Fitting a nanobody to the helical face of a bacterial toxin

A binding site that mixes charged side chains with an exposed tryptophan poses an awkward chemical problem. A binder gains by covering the greasy ring, but any charge it buries along the way needs a partner to replace lost water. The target here, a bacterial toxin or possibly one domain of it, presented such a surface.

Target sequence: MSRVRFTPEARTDLHDIWDYIARDTVDSASRFTDTIEEKCRLLGASPEMGRGRPELAPDLRSFPVGNYVIFYRPVRGGVEVVRVLSAARDIPSLF

Starting nanobody: QVQLVESGGGSVQAGGSLRLSCAASGSISSISAMGWFRQAPGKEREGVAALRTSDGSTYYANSVKGRFTVSLDNAKNTVYLQMNSLKPEDTALYYCAAMVRSGRGLSPPLLFEYWGQGTQVTVSA

All structures and binding outcomes here were predicted by computation, and none was measured.

In the starting model, binder residues A50, M99, L111 and F112 gathered around target W18, while binder R52 and E113 formed salt bridges with target D19 and R11, respectively. Each trial changed the binder and was compared with the parent sequence, meaning the best design up to that point.

The first trial made the change L106->A, and all told, the variant was predicted to bind more strongly. In CDR3, the binder's long third loop, leucine had only grazed target V4, while alanine lightly touched V4, F6 and R11. Binder L110 replaced P109 against target F6, binder V100 gained a backbone hydrogen bond to target R11, and framework F37 met target S30. The smaller side chain may have let the loop settle differently. A106 was carried forward.

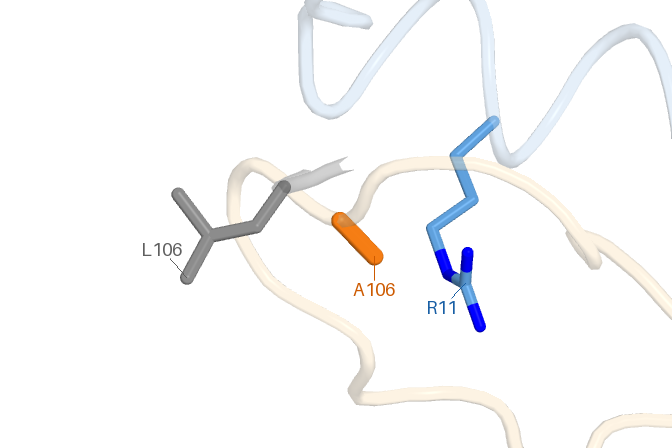
L106->A beside target R11, with the old side chain gray, the new one orange and the target blue. Dashes in these pictures mark polar contacts in a single prediction; the text follows the consensus of the predictions, so the two can differ.

The F112->L variant was a far weaker predicted binder than the parent sequence. This CDR3 phenylalanine had rested against target W18, and with leucine the binder could not be placed reliably. A branched side chain probably could not reproduce the contact between aromatic rings.

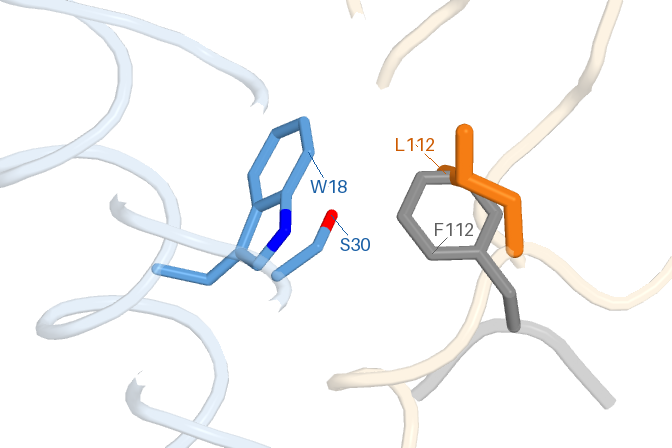
F112->L with target W18 and S30.

Modeling suggested that A50->G, R101->K and L111->Y together greatly loosened binding. A50 in CDR2 had touched target W18, binder R101 had brushed target R11 and H15, and binder L111 had nestled among target L14, H15, W18 and T33. No dependable complex emerged. Tyrosine may have crowded that space, but the changes could not be separated.

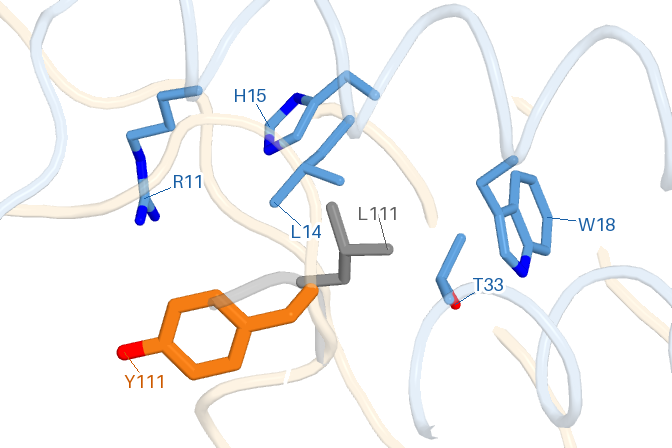
L111->Y, overlaid on the parent's pose, with target R11, L14, H15, W18 and T33.

Next came Y59->L, and predicted affinity worsened. The CDR2 tyrosine had lain against target W18, A22 and R23 and hydrogen-bonded to D19. Leucine kept only W18 and A22, suggesting that the ring's reach and its hydroxyl were useful.

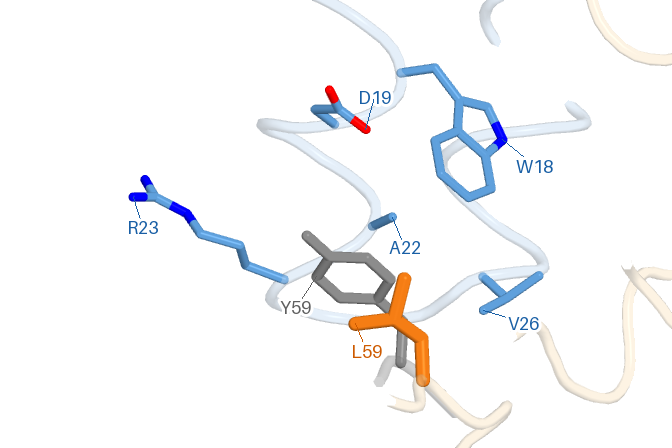
Y59->L with target W18, D19, A22, R23 and V26.

F112->Y was flagged for a large predicted loss of affinity. The original contact with target W18 gave way to an uncertain binding mode. Tyrosine adds only a hydroxyl, so this spot may have lacked room or a polar partner for it.

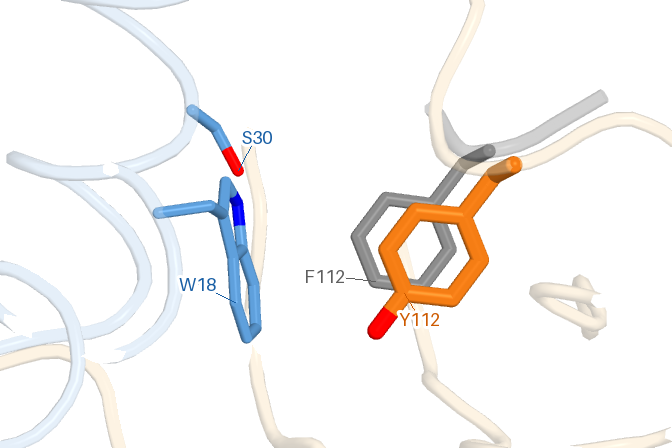
F112->Y with target W18 and S30.

Taken together, V100->L and L110->W gave much weaker computed binding. Binder L110 had contacted target F6, L14 and E37, with a backbone hydrogen bond to R11, whereas tryptophan lay against E37 and R41. The backbone bond from binder position 100 also moved from target R11 to H15. Losing the hydrophobic contacts was a plausible cost, though neither change was tested alone.

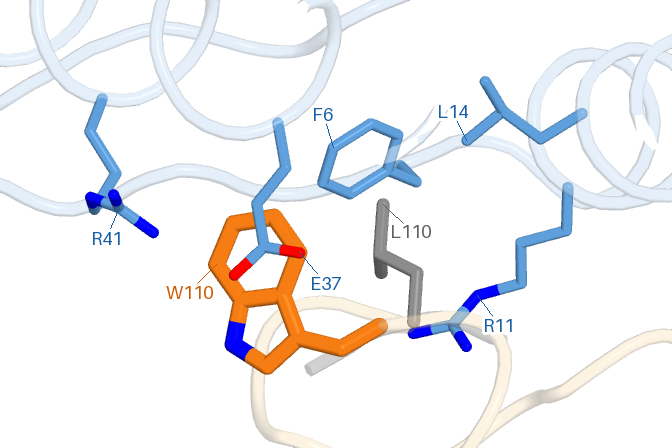
L110->W with target F6, R11, L14, E37 and R41.

The variant with S32->N, R52->Y and G103->E was a far weaker modeled binder than the parent sequence. Binder S32 and G103 had only skimmed target H15 and R11, respectively, but R52 in CDR2 had paired with target D19, despite the like charge of target R23 nearby. Removing that salt bridge may have hurt, though there was no trustworthy structure to show it.

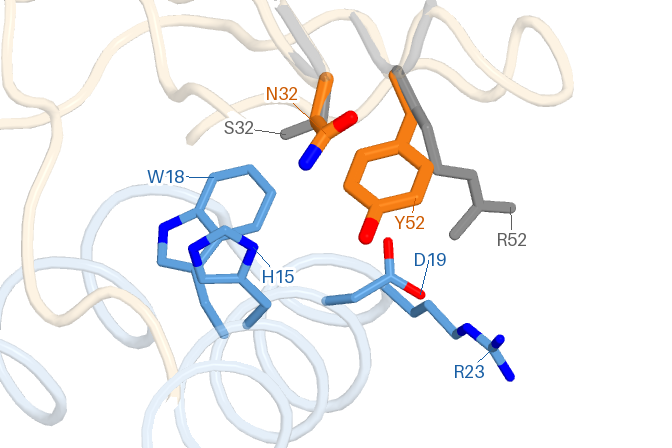
R52->Y and S32->N, overlaid on the parent's pose, with target H15, W18, D19 and R23.

The calculations indicated that Y59->K, P109->G and L111->Y sharply loosened binding. They replaced the ring beside target A22 and R23, a loop-stiffening proline near target E37, and the leucine against target L14 and W18. The binder's placement became uncertain. L111->Y had now appeared in two poor variants, but never by itself.

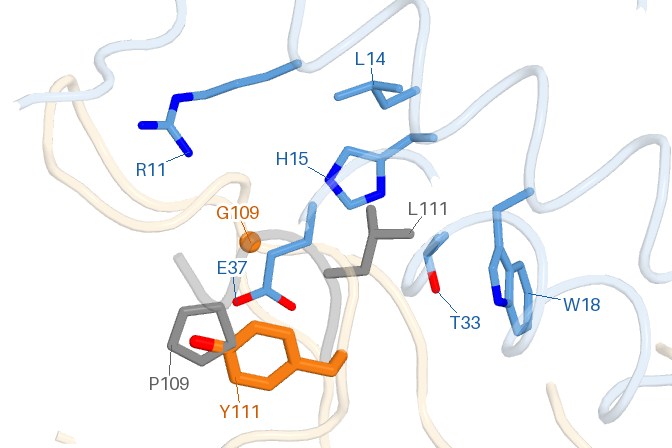
L111->Y and P109->G with target R11, L14, H15, W18, T33 and E37.

With Y59->E, predicted affinity fell steeply. No reliable complex was found, but glutamate would remove the aromatic surface and bring a negative charge toward target D19, the tyrosine's acidic hydrogen-bond partner.

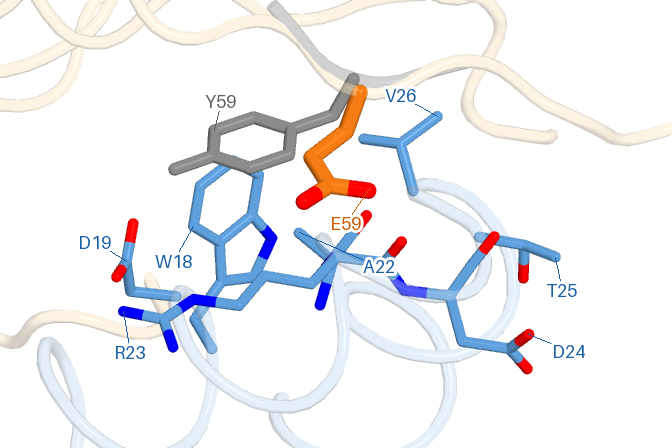
Y59->E, overlaid on the parent's pose, with target W18, D19 and A22 through V26.

Pairing Y59->F with L110->G pointed to a loss of predicted affinity. Phenylalanine kept the contacts with target W18, A22 and R23 but could not hydrogen-bond to D19. Glycine gave up target F6, L14 and R11 and barely reached E37. A new backbone hydrogen bond from binder L111 to target E37 apparently did not cover the combined losses.

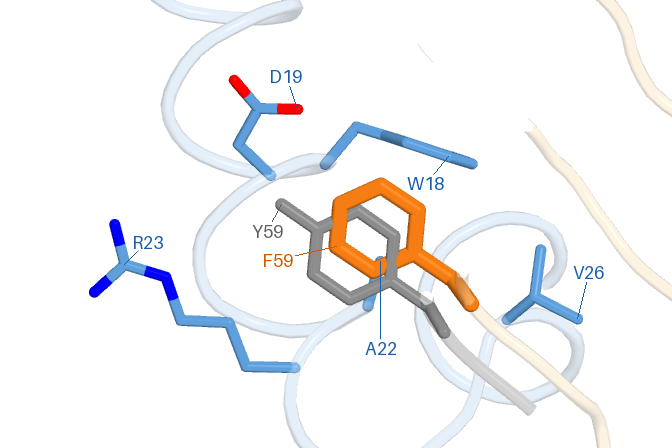
Y59->F with target W18, D19, A22, R23 and V26.

Overall, the Y59->V variant was expected to bind far more weakly. It yielded no convincing arrangement on the target. Short, branched valine probably could not span the stretch from target W18 to R23 as tyrosine had.

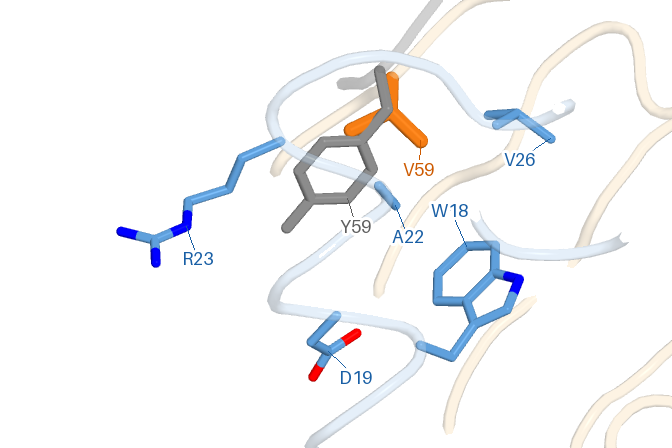
Y59->V with target W18, D19, A22, R23 and V26.

The variant combining Y59->F, L110->R and F112->Y was a much weaker predicted binder than the parent sequence. It removed the hydroxyl that bonded to target D19 and put a positive charge where leucine had met target F6 and L14. Its contacts could not be modeled reliably, and F112->Y, already damaging alone, might have been enough to explain the result.

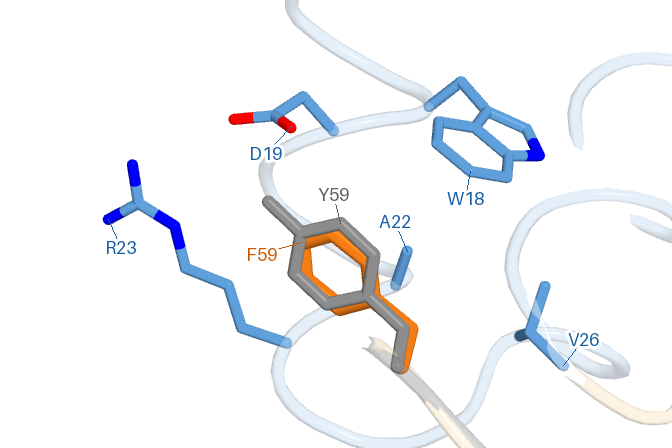
Y59->F, overlaid on the parent's pose, with target W18, D19, A22, R23 and V26.

The modeled complex suggested that G105->S with P108->K loosened binding. Serine leaned on target R5, where glycine had only brushed target F6. Lysine, however, lost proline's contact with target E37 and merely grazed F6 and R11, while binder V100 lost its backbone bond to target R11. These CDR3 losses may have outweighed the gain.

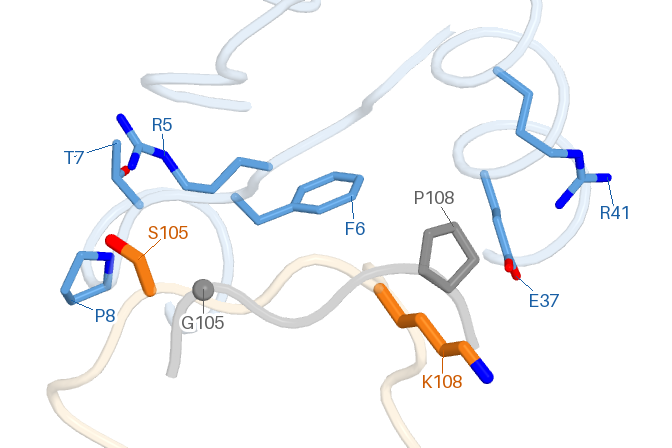
G105->S and P108->K with target R5, F6, T7, P8, E37 and R41.

F112->I followed, and computed affinity dropped sharply. The binder had no well-defined position. Like leucine, isoleucine was greasy but offered target W18 no flat ring, so hydrophobicity alone seemed insufficient.

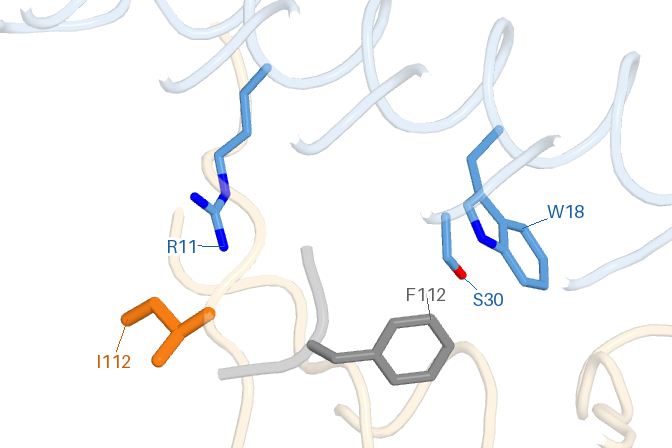
F112->I, overlaid on the parent's pose, with target R11, W18 and S30.

G103->S with L111->V was flagged for a predicted gain in affinity. Valine kept target L14, W18 and T33 while releasing H15, and the light contact at binder position 103 shifted from target R11 to P8. Backbone hydrogen bonds to target R11 from binder V100 and L110 disappeared, while new ones linked binder R104 to target R11 and binder L110 to target H15. Binder S107 also bonded to the backbone of target V4. The loop seemed to have reseated itself, though neither change could take sole credit. Both joined the parent sequence.

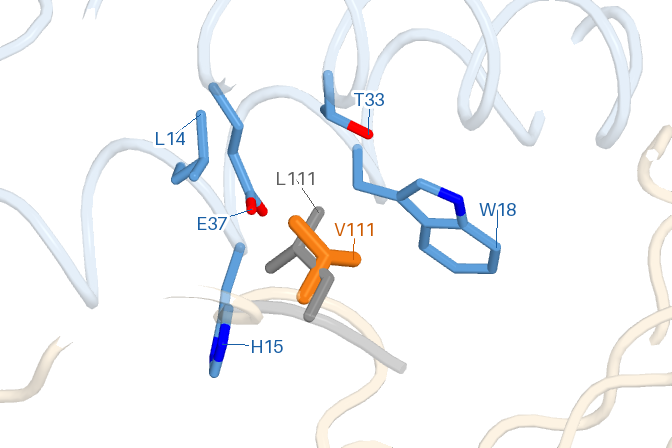
L111->V with target L14, H15, W18, T33 and E37.

All told, the variant with S32->K, A33->I and P108->R was predicted to bind more strongly. The two CDR1 positions had made no steady contact, but now K32 hydrogen-bonded to target H15 and I33 lay against target W18 and D19. At binder position 108, proline's contacts with target V4 and F6 gave way to an arginine salt bridge with target E37, albeit near the target's positive R41. Binder Y59 regained its bond to target D19, while binder G47, S102 and S107 lost hydrogen bonds to target D27, R11 and V4, respectively. Broader coverage and charge pairing may both have helped, and all three changes were kept.

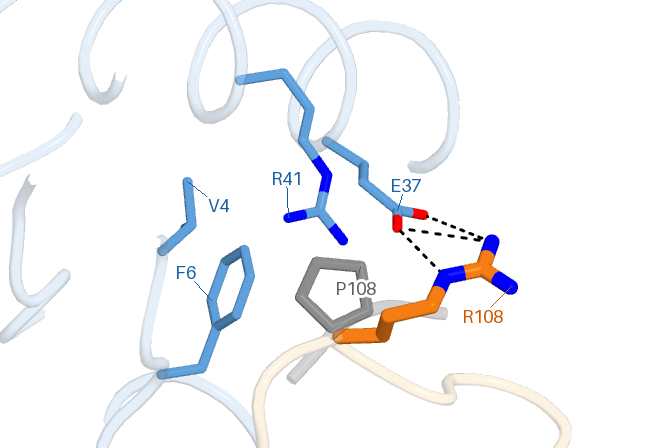
P108->R with target V4, F6, E37 and R41.

That variant was the best overall, with far better predicted binding than the start. It carried S32->K, A33->I, G103->S, L106->A, P108->R and L111->V.

Final sequence: QVQLVESGGGSVQAGGSLRLSCAASGSISSIKIMGWFRQAPGKEREGVAALRTSDGSTYYANSVKGRFTVSLDNAKNTVYLQMNSLKPEDTALYYCAAMVRSSRGASRPLVFEYWGQGTQVTVSA

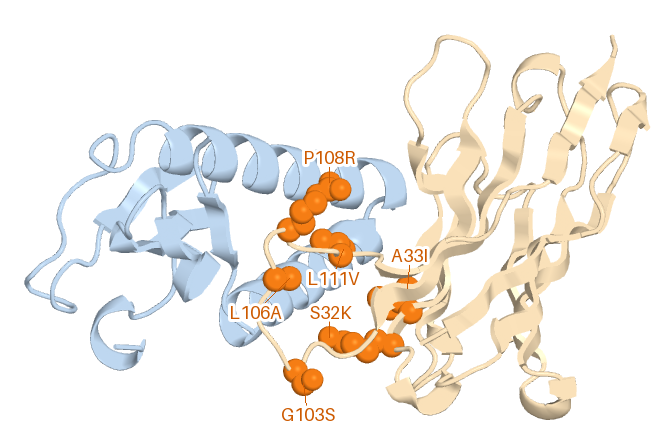
The whole final complex, with the target pale blue, the binder pale orange and side chains that differ from the start as orange spheres.

The predictions favored a close hydrophobic fit around target W18, supplied by binder I33, A50, M99, V111 and F112. Binder position 112 preferred phenylalanine to leucine, isoleucine and even tyrosine. Position 59 preferred tyrosine, whose ring covered target A22 and R23 while its hydroxyl could reach D19. Small side chains suited parts of CDR3, with alanine favored at 106 and valine at 111, the latter tested only alongside serine at 103.

Around that core, the favored design matched polar groups: binder R52 with target D19, binder E113 with target R11, binder R108 with target E37, and binder K32 with target H15. The predictions argued most clearly against replacing binder F112 or Y59. On the weaker evidence of combined changes, they also discouraged removing R52, putting tyrosine at 111, or swapping L110 for something tiny, bulky or charged.